# Side-chain replacements in a nanobody against a *Litorimonas* enzyme

The target is a catechol 2,3-dioxygenase-like lactoylglutathione lyase family enzyme from *Litorimonas taeanensis*.

Target sequence: MQMATLEHLNISVQNPKATAEMLGRIFGWEIRWQGPSLNKGYTVHVGAADSYLALYSVGKLENSDIKRFQKKGGLNHIGIVVDDMESVEARVIAEGFVPRSHADYEPGRRFYFFDKDAVEYEVVSYIAASPSMTPSMTPSKAWAGREDDAKGFKRVFGRMCETLSLLK

Starting nanobody: QVQLVESGGGLVQAGGSLRLSCTASGRTLDDFIVAWFRQAPGKEREFLATVRWRSGFTYYMDSVKGRFTISRDKGKNTVYLQMDSLKPEDTAVYYCTAYDTKKVGSHYWGQGTQVTVSS

The two are predicted to dock like this:
């Protein structure tokens, strides 16, 4: 039986074309489709072959509520797997964003950034930066059971605490 | 915790060269990424180049690739921006920035150094 996969998220942003171009510069994503949308809005689909973000705008939007992390159904962050984290991080900086909350634990390495619409991205890589830096370590190619879940929970919890401290 | 001081700016003729320096004090930059930005009057701040301190990995804005070179000297806790083939459009205040990869929300800016390129 083929398992279901996450194909896309739909999020509201002020300028769908500008956000799509920024994501293209950072992640190498391409616009898959764009056009007029519901309520006289505009939508851009940007992503890779099997998944994408649907970026939607209906004119002037309200700024994000800083308490969204405390609201049911709120989006905390979008995780994106990359192979070359150093290159992606440099491109994030080039866009004028601030990489933050760096963590290196099994599995993988990661950092986070906010875009101009306050959408938060988690950039994660499961590829070791250099075998010569830690020759006794091997990058994991697959997630393992409950241990990986526990590590993921600690990361999410710690990340949320850091985010909340910034809101003050 | 970290202070960044830019130097080496000044007046130069088009086609000339200039080397900017950014010296850090307070801490070594071992786990930092250092970047150069510039801002011309009436324009938004513009990214130029970055170097990851520990690895030496560099990345450049396309418009300056081939003309500008970022480098670091670990012994002097200093990052350089070598600027060649300067154009009047390169006139701006140049800023050094440093991003701490080990500490949440920590990044630092220098006060800037003026570069003026005359025709």

The site comprises a helical stretch of the target from E86 to A94, the following loop from F97 to H102, and the helical residue E162. The binder's CDR2, I33 of CDR1, and framework residues F37 and F47 meet the helical stretch, while CDR3 lies mainly along the loop. Numbering is sequential along each chain and follows no antibody scheme.

Every structure and change in binding described here is computed, not measured. Each round is compared with the parent, the best design up to that point.

## Round 1: H107I

The H107I variant is predicted to lose much of its affinity for the target. In the parent, CDR3 residue H107 rests against target V98. Isoleucine might seem a natural partner for valine, but the variant has no reliable pose. Its branched, wholly nonpolar side chain may suit this spot poorly.

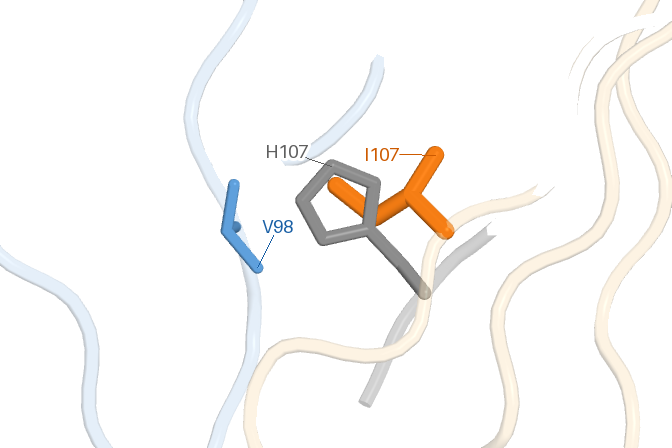
H107I beside target V98, with the old side chain gray, the new one orange and target residues blue. Dashes in these pictures mark polar contacts in a single prediction; some don't hold up in repeat predictions, and the text doesn't count them.

## Round 2: Y59D and D100T

With Y59D and D100T together, predicted binding suffers greatly. Y59 in CDR2 covers target A90 and R91, whereas D100 in CDR3 only grazes target H102. No dependable complex emerges. Exchanging a broad ring for a short carboxylate could be costly, but the effects of the two replacements cannot be separated.

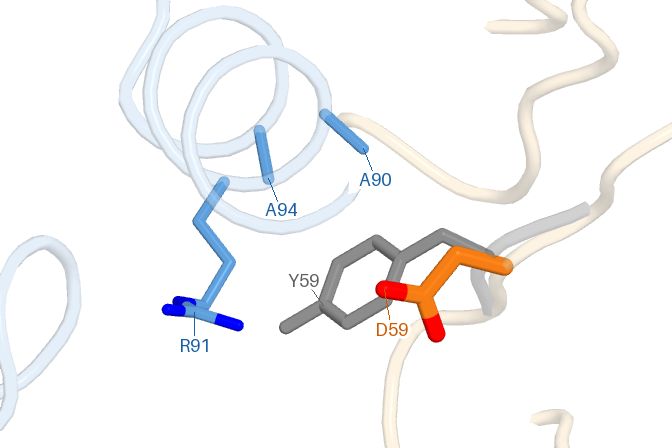
Y59D laid onto the parent's pose, near target A90, R91 and A94.

## Round 3: T101S

If T101S is made, the binder is expected to bind far worse. T101 in CDR3 packs against target H102, and the serine variant cannot be placed with confidence. Serine keeps the hydroxyl but lacks the methyl group, which suggests that threonine's branched shape matters here.

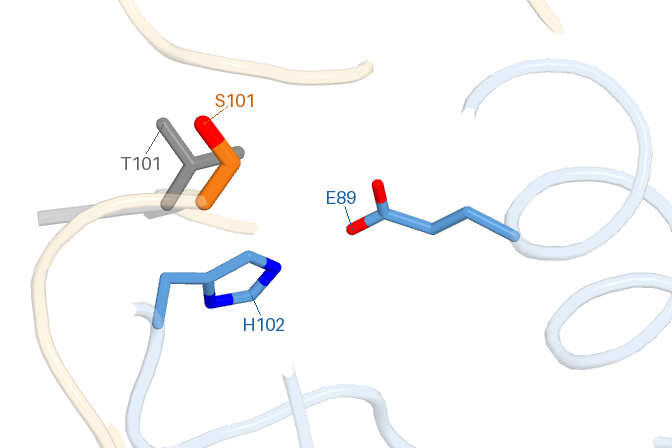
T101S laid onto the parent's pose, near target E89 and H102.

## Round 4: Y99L

Edited by Y99L, the binder is predicted to bind much less strongly. The ring of Y99 in CDR3 spans target I93, V98 and P99, a nonpolar patch where helix meets loop. Leucine yields no convincing pose. It is also hydrophobic, so the difficulty may lie in its shape.

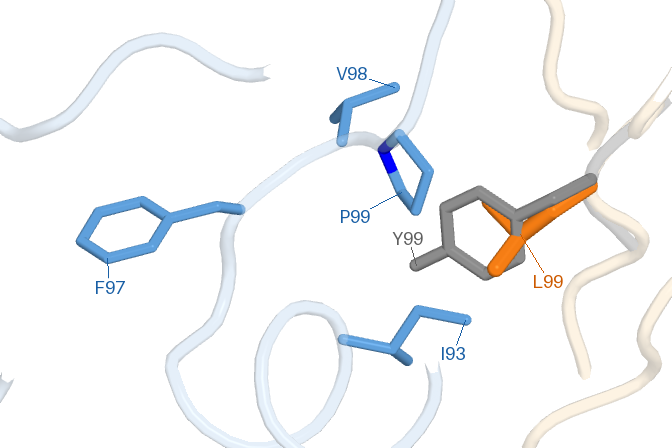
Y99L laid onto the parent's pose, near target I93, F97, V98 and P99.

## Round 5: V104I

The V104I variant is modelled as about as good a binder as the parent. V104 in CDR3 touches target S101 and E162, while isoleucine retains only the S101 contact. The extra carbon appears to offer nothing at this polar surface, and valine stays.

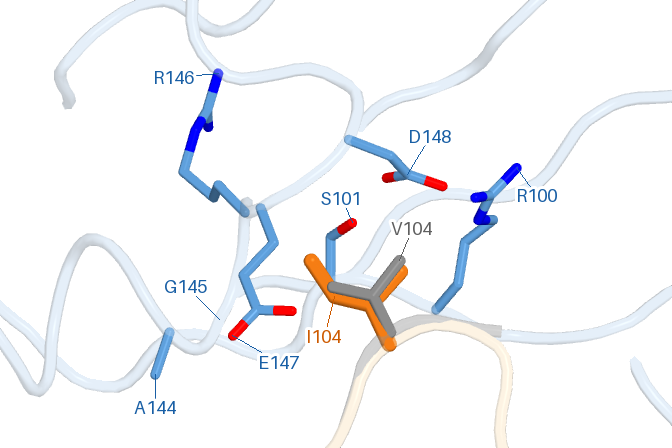
V104I with the parent laid onto the new pose, near target R100, S101 and A144 to D148.

## Round 6: R54S

The R54S variant is predicted to gain affinity. Neither arginine nor serine at this CDR2 position makes lasting contact with the target, but the neighboring binder residue S55 gains a hydrogen bond to target E86. The benefit may be indirect, with a smaller side chain letting CDR2 settle against the helix. R54S is carried forward.

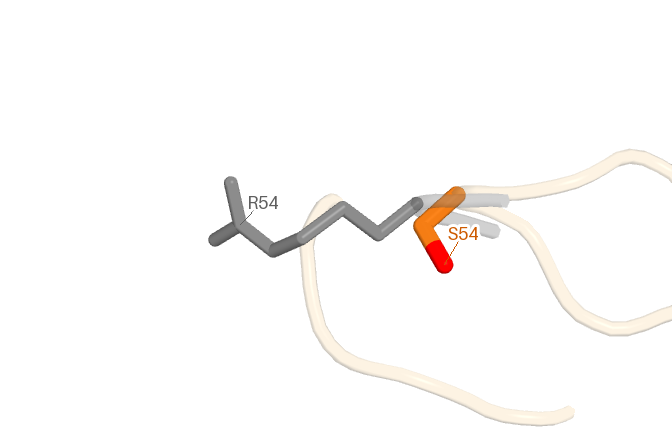
R54S, with no target residue close enough to be drawn.

## Round 7: Y59I

With Y59I, computed binding suffers severely. The parent's tyrosine lies over target A90 and R91, and the isoleucine variant finds no reliable pose. Since Y59 is replaced alone this time, the result suggests that hydrophobicity is insufficient and that the flat ring or its hydroxyl matters. The parent stands.

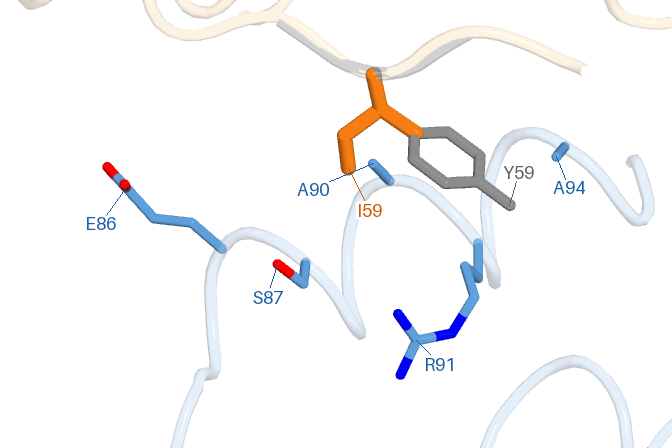
Y59I laid onto the parent's pose, near target E86, S87, A90, R91 and A94.

## Round 8: Y99I

If Y99I is made, the binder is expected to bind about equally well. In this parent Y99 contacts target I93 and V98, whereas isoleucine reaches only I93. The pose shifts: binder H107 leaves target V98, binder F37 meets target L166 and L167, and binder W109 also meets L166. The new packing may offset what is lost. Tyrosine is retained.

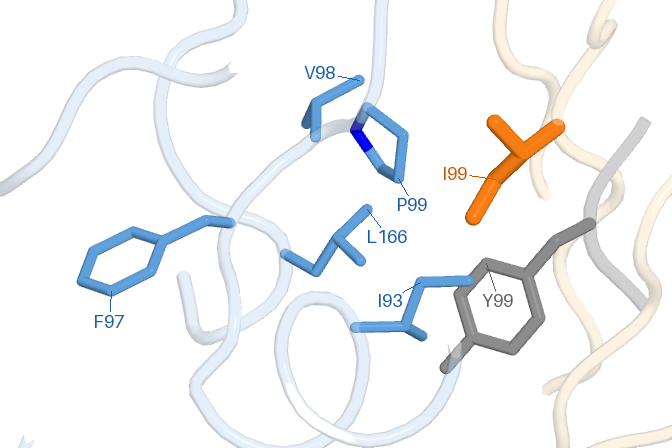
Y99I among target I93, F97, V98, P99 and L166.

## Round 9: S106G

Edited by S106G, the binder is predicted to bind far more strongly. This CDR3 position has no steady contact with the target before or after, so contacts do not explain the gain. Glycine permits backbone angles that are unfavorable for serine, which might help the loop adopt its bound shape. S106G joins R54S in the parent.

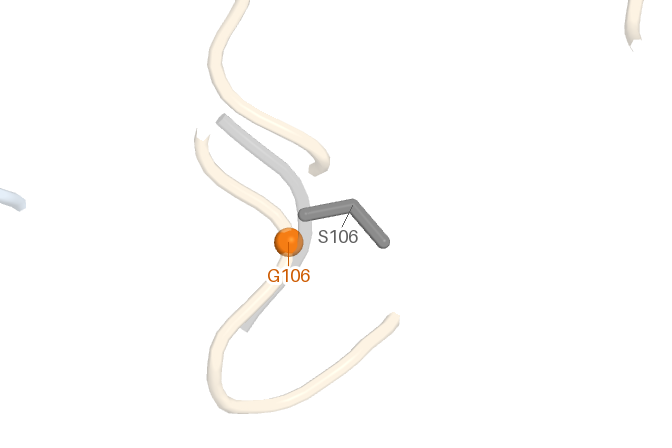
S106G, with no target residue near enough to appear.

## Round 10: A35V and D100T

The variant combining A35V and D100T is modelled as a far worse binder than the parent. A35 in CDR1 just brushes target I93, as binder D100 does target H102, and the variant has no trustworthy pose. Valine could crowd the packing around I93, or threonine could disturb CDR3. Both pairs containing D100T have fared badly, but neither isolates it.

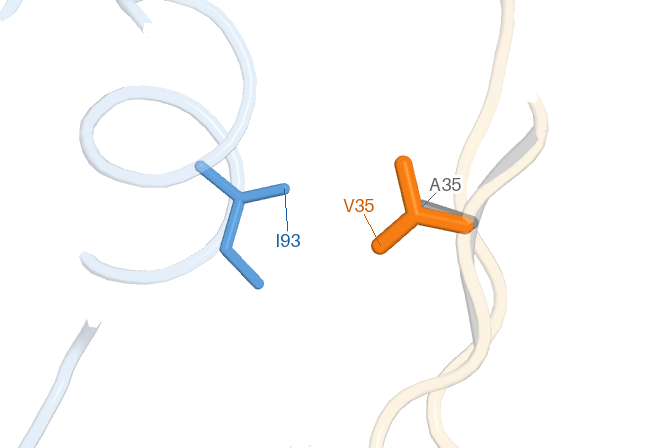
A35V laid onto the parent's pose, beside target I93.

## Round 11: T101I

The T101I variant is predicted to lose affinity. Isoleucine packs against target H102 just as threonine does, so no missing contact accounts for the decline. Taken with T101S, this suggests a narrow size preference, with serine too small and isoleucine too large. Threonine stays.

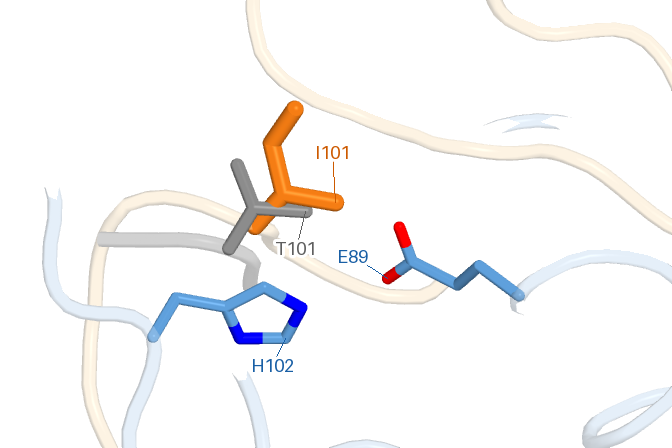
T101I near target E89 and H102.

## Round 12: S55W

With S55W, predicted binding falls sharply. Serine in CDR2 donates a hydrogen bond to target E86, while tryptophan merely leans on that residue. The parent's salt bridge from binder R52 to E86 also disappears. A bulky ring seems a poor exchange for polar partners around a carboxylate.

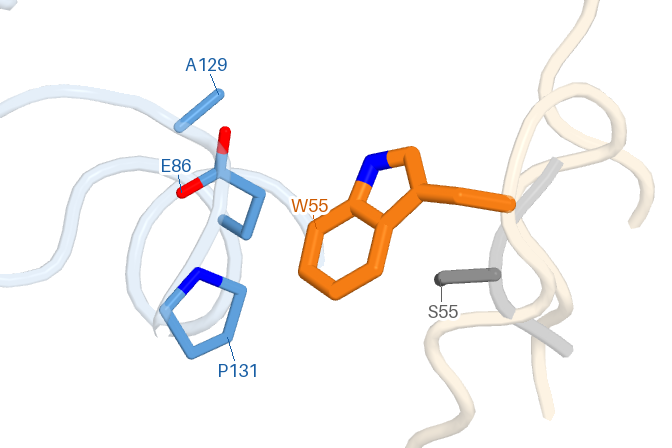
S55W near target E86, A129 and P131.

## Round 13: R52K and V104P

If R52K and V104P are made, the binder is expected to bind far worse. R52 in CDR2 forms salt bridges with target E86 and E89, and binder V104 touches target E162. The variant has no credible pose. Lysine keeps the charge but lacks arginine's broad guanidinium group, while proline constrains the backbone and removes its amide hydrogen. Either could be responsible.

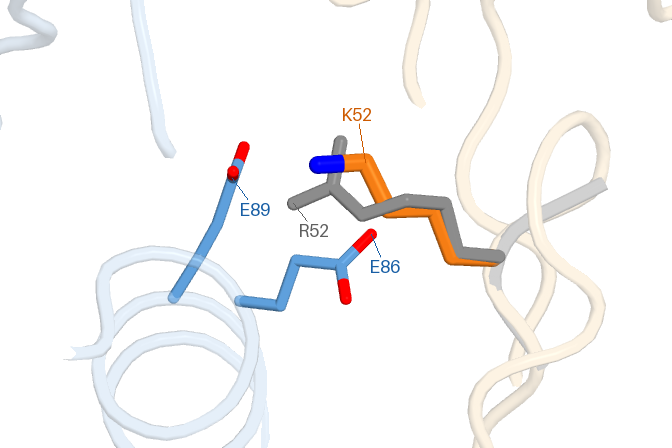
R52K laid onto the parent's pose, near target E86 and E89.

## Round 14: Y99I

Edited by Y99I, the parent that now carries S106G is predicted to bind less strongly. Tyrosine covers target I93, V98 and P99, and isoleucine loses V98. The pose shifts again, bringing binder F37 against target L166 and L167, and binder W109 against L166. That packing apparently no longer compensates: a replacement that is neutral in one parent can be costly in another.

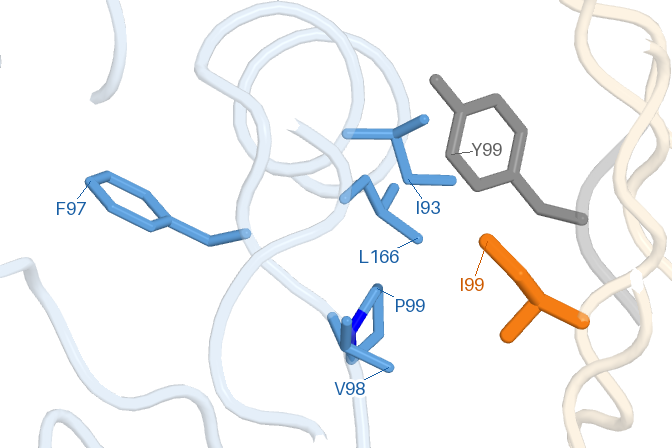
Y99I in the S106G-bearing parent, among target I93, F97, V98, P99 and L166.

## Round 15: K103G and H107Q

The variant with K103G and H107Q is modelled as a better binder than the parent. K103 in CDR3 has no stable target contact, whereas glycine lightly touches target S101 and H102. Glutamine preserves the contact of H107 with target V98. Glycine may allow a closer approach, and glutamine, unlike isoleucine, keeps position 107 polar. Neither can be credited alone, and both are carried forward.

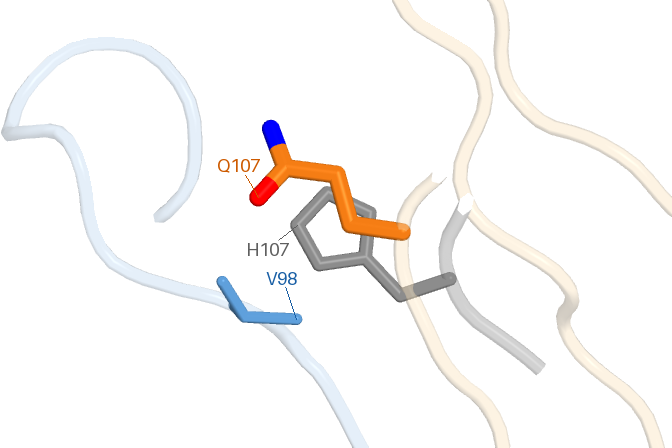
H107Q beside target V98.

## Round 16: T101V

The T101V variant is predicted to keep roughly the parent's affinity. Valine maintains the packing on target H102, and binder G103 gains a backbone-to-backbone hydrogen bond with target S101. Valine and threonine are nearly the same shape, so size and branching appear to count for more than the hydroxyl. The parent is unchanged.

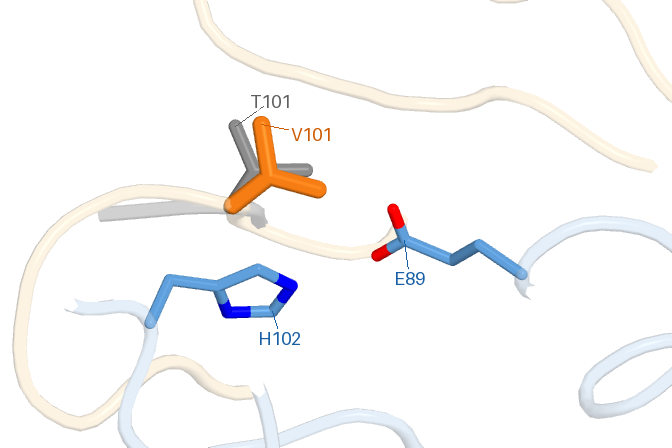
T101V near target E89 and H102.

## Round 17: T50L and Y99M

With T50L and Y99M, computed binding suffers. T50 in CDR2 contacts target A90, and leucine extends to I93 as well. Methionine at binder position 99 keeps target I93 but gives up V98 and P99. Target E86 also loses its salt bridge with R52 and its hydrogen bond with S55. These losses plausibly outweigh the added packing, though they cannot be assigned to one replacement. Neither is kept.

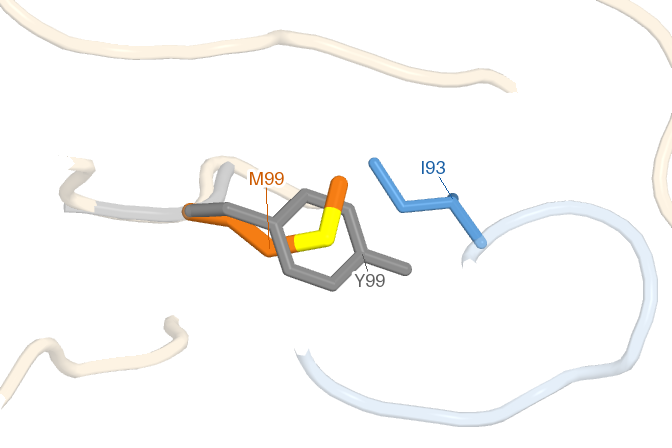
Y99M with the parent laid onto the new pose, beside target I93.

## Round 18: D100A

If D100A is made, the binder is expected to bind about equally well. Aspartate skims target H102, alanine skims P99 and H102, and binder T101 loses its packing on H102. The carboxylate therefore seems dispensable, but removing it brings no advantage, and D100 stays.

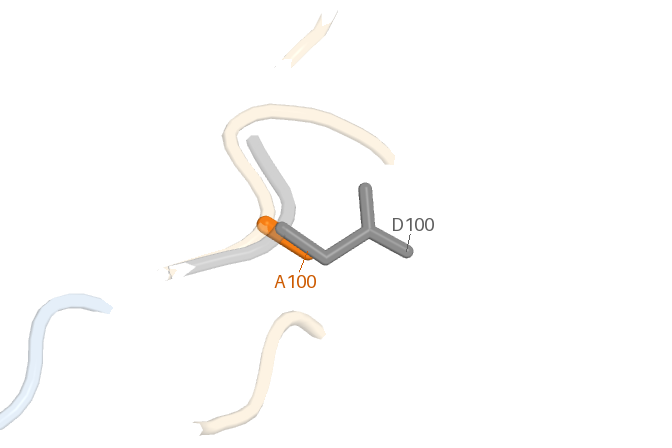
D100A with the parent laid onto the new pose and no target residue close enough to be drawn.

## The resulting design

The best design is that of round 15, carrying R54S, K103G, S106G and H107Q. It is predicted to bind far better than the starting nanobody, with a confidently modelled interface.

Final sequence: QVQLVESGGGLVQAGGSLRLSCTASGRTLDDFIVAWFRQAPGKEREFLATVRWSSGFTYYMDSVKGRFTISRDKGKNTVYLQMDSLKPEDTAVYYCTAYDTKGVGGQYWGQGTQVTVSS

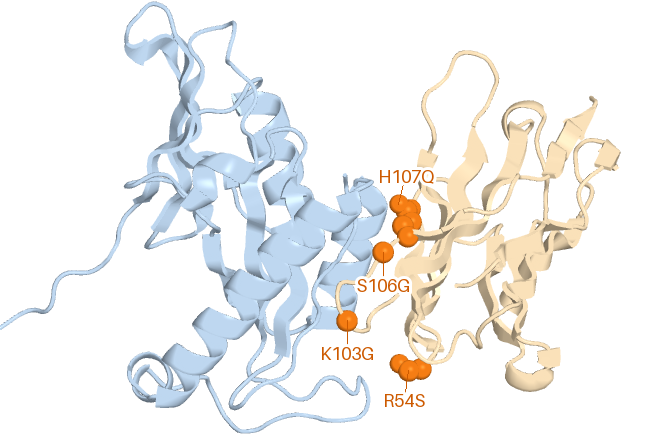
The final complex, with the target pale blue, the binder pale orange and the side chains that differ from the start as orange spheres.

## What this target wants from a binder

Along the helix, the predictions favor polar partners for the acidic residues and broad packing beside them. Binder R52 pairs with target E86 and E89, and the small hydroxyl side chain of S55 bonds to E86. Binder F57 covers E86 and S87, while Y59 covers A90 and R91. Binder I33, F37 and F47 surround target I93, and T50 meets A90, although none of these is tested alone.

Along the target's loop, they favor tyrosine at binder position 99 to span I93, V98 and P99, and a small branched residue, threonine or valine, at 101 against H102. Polar glutamine or histidine suits position 107 beside target V98, and the backbone of binder V104 bonds to that of target S101. Small residues are favored just outside the main contacts: serine at binder position 54, glycine at 106 and, in combination with Q107, glycine at 103.

The predictions weigh against tryptophan at binder position 55, serine or isoleucine at 101, isoleucine at 107, and trading either Y59 or Y99 for an aliphatic side chain.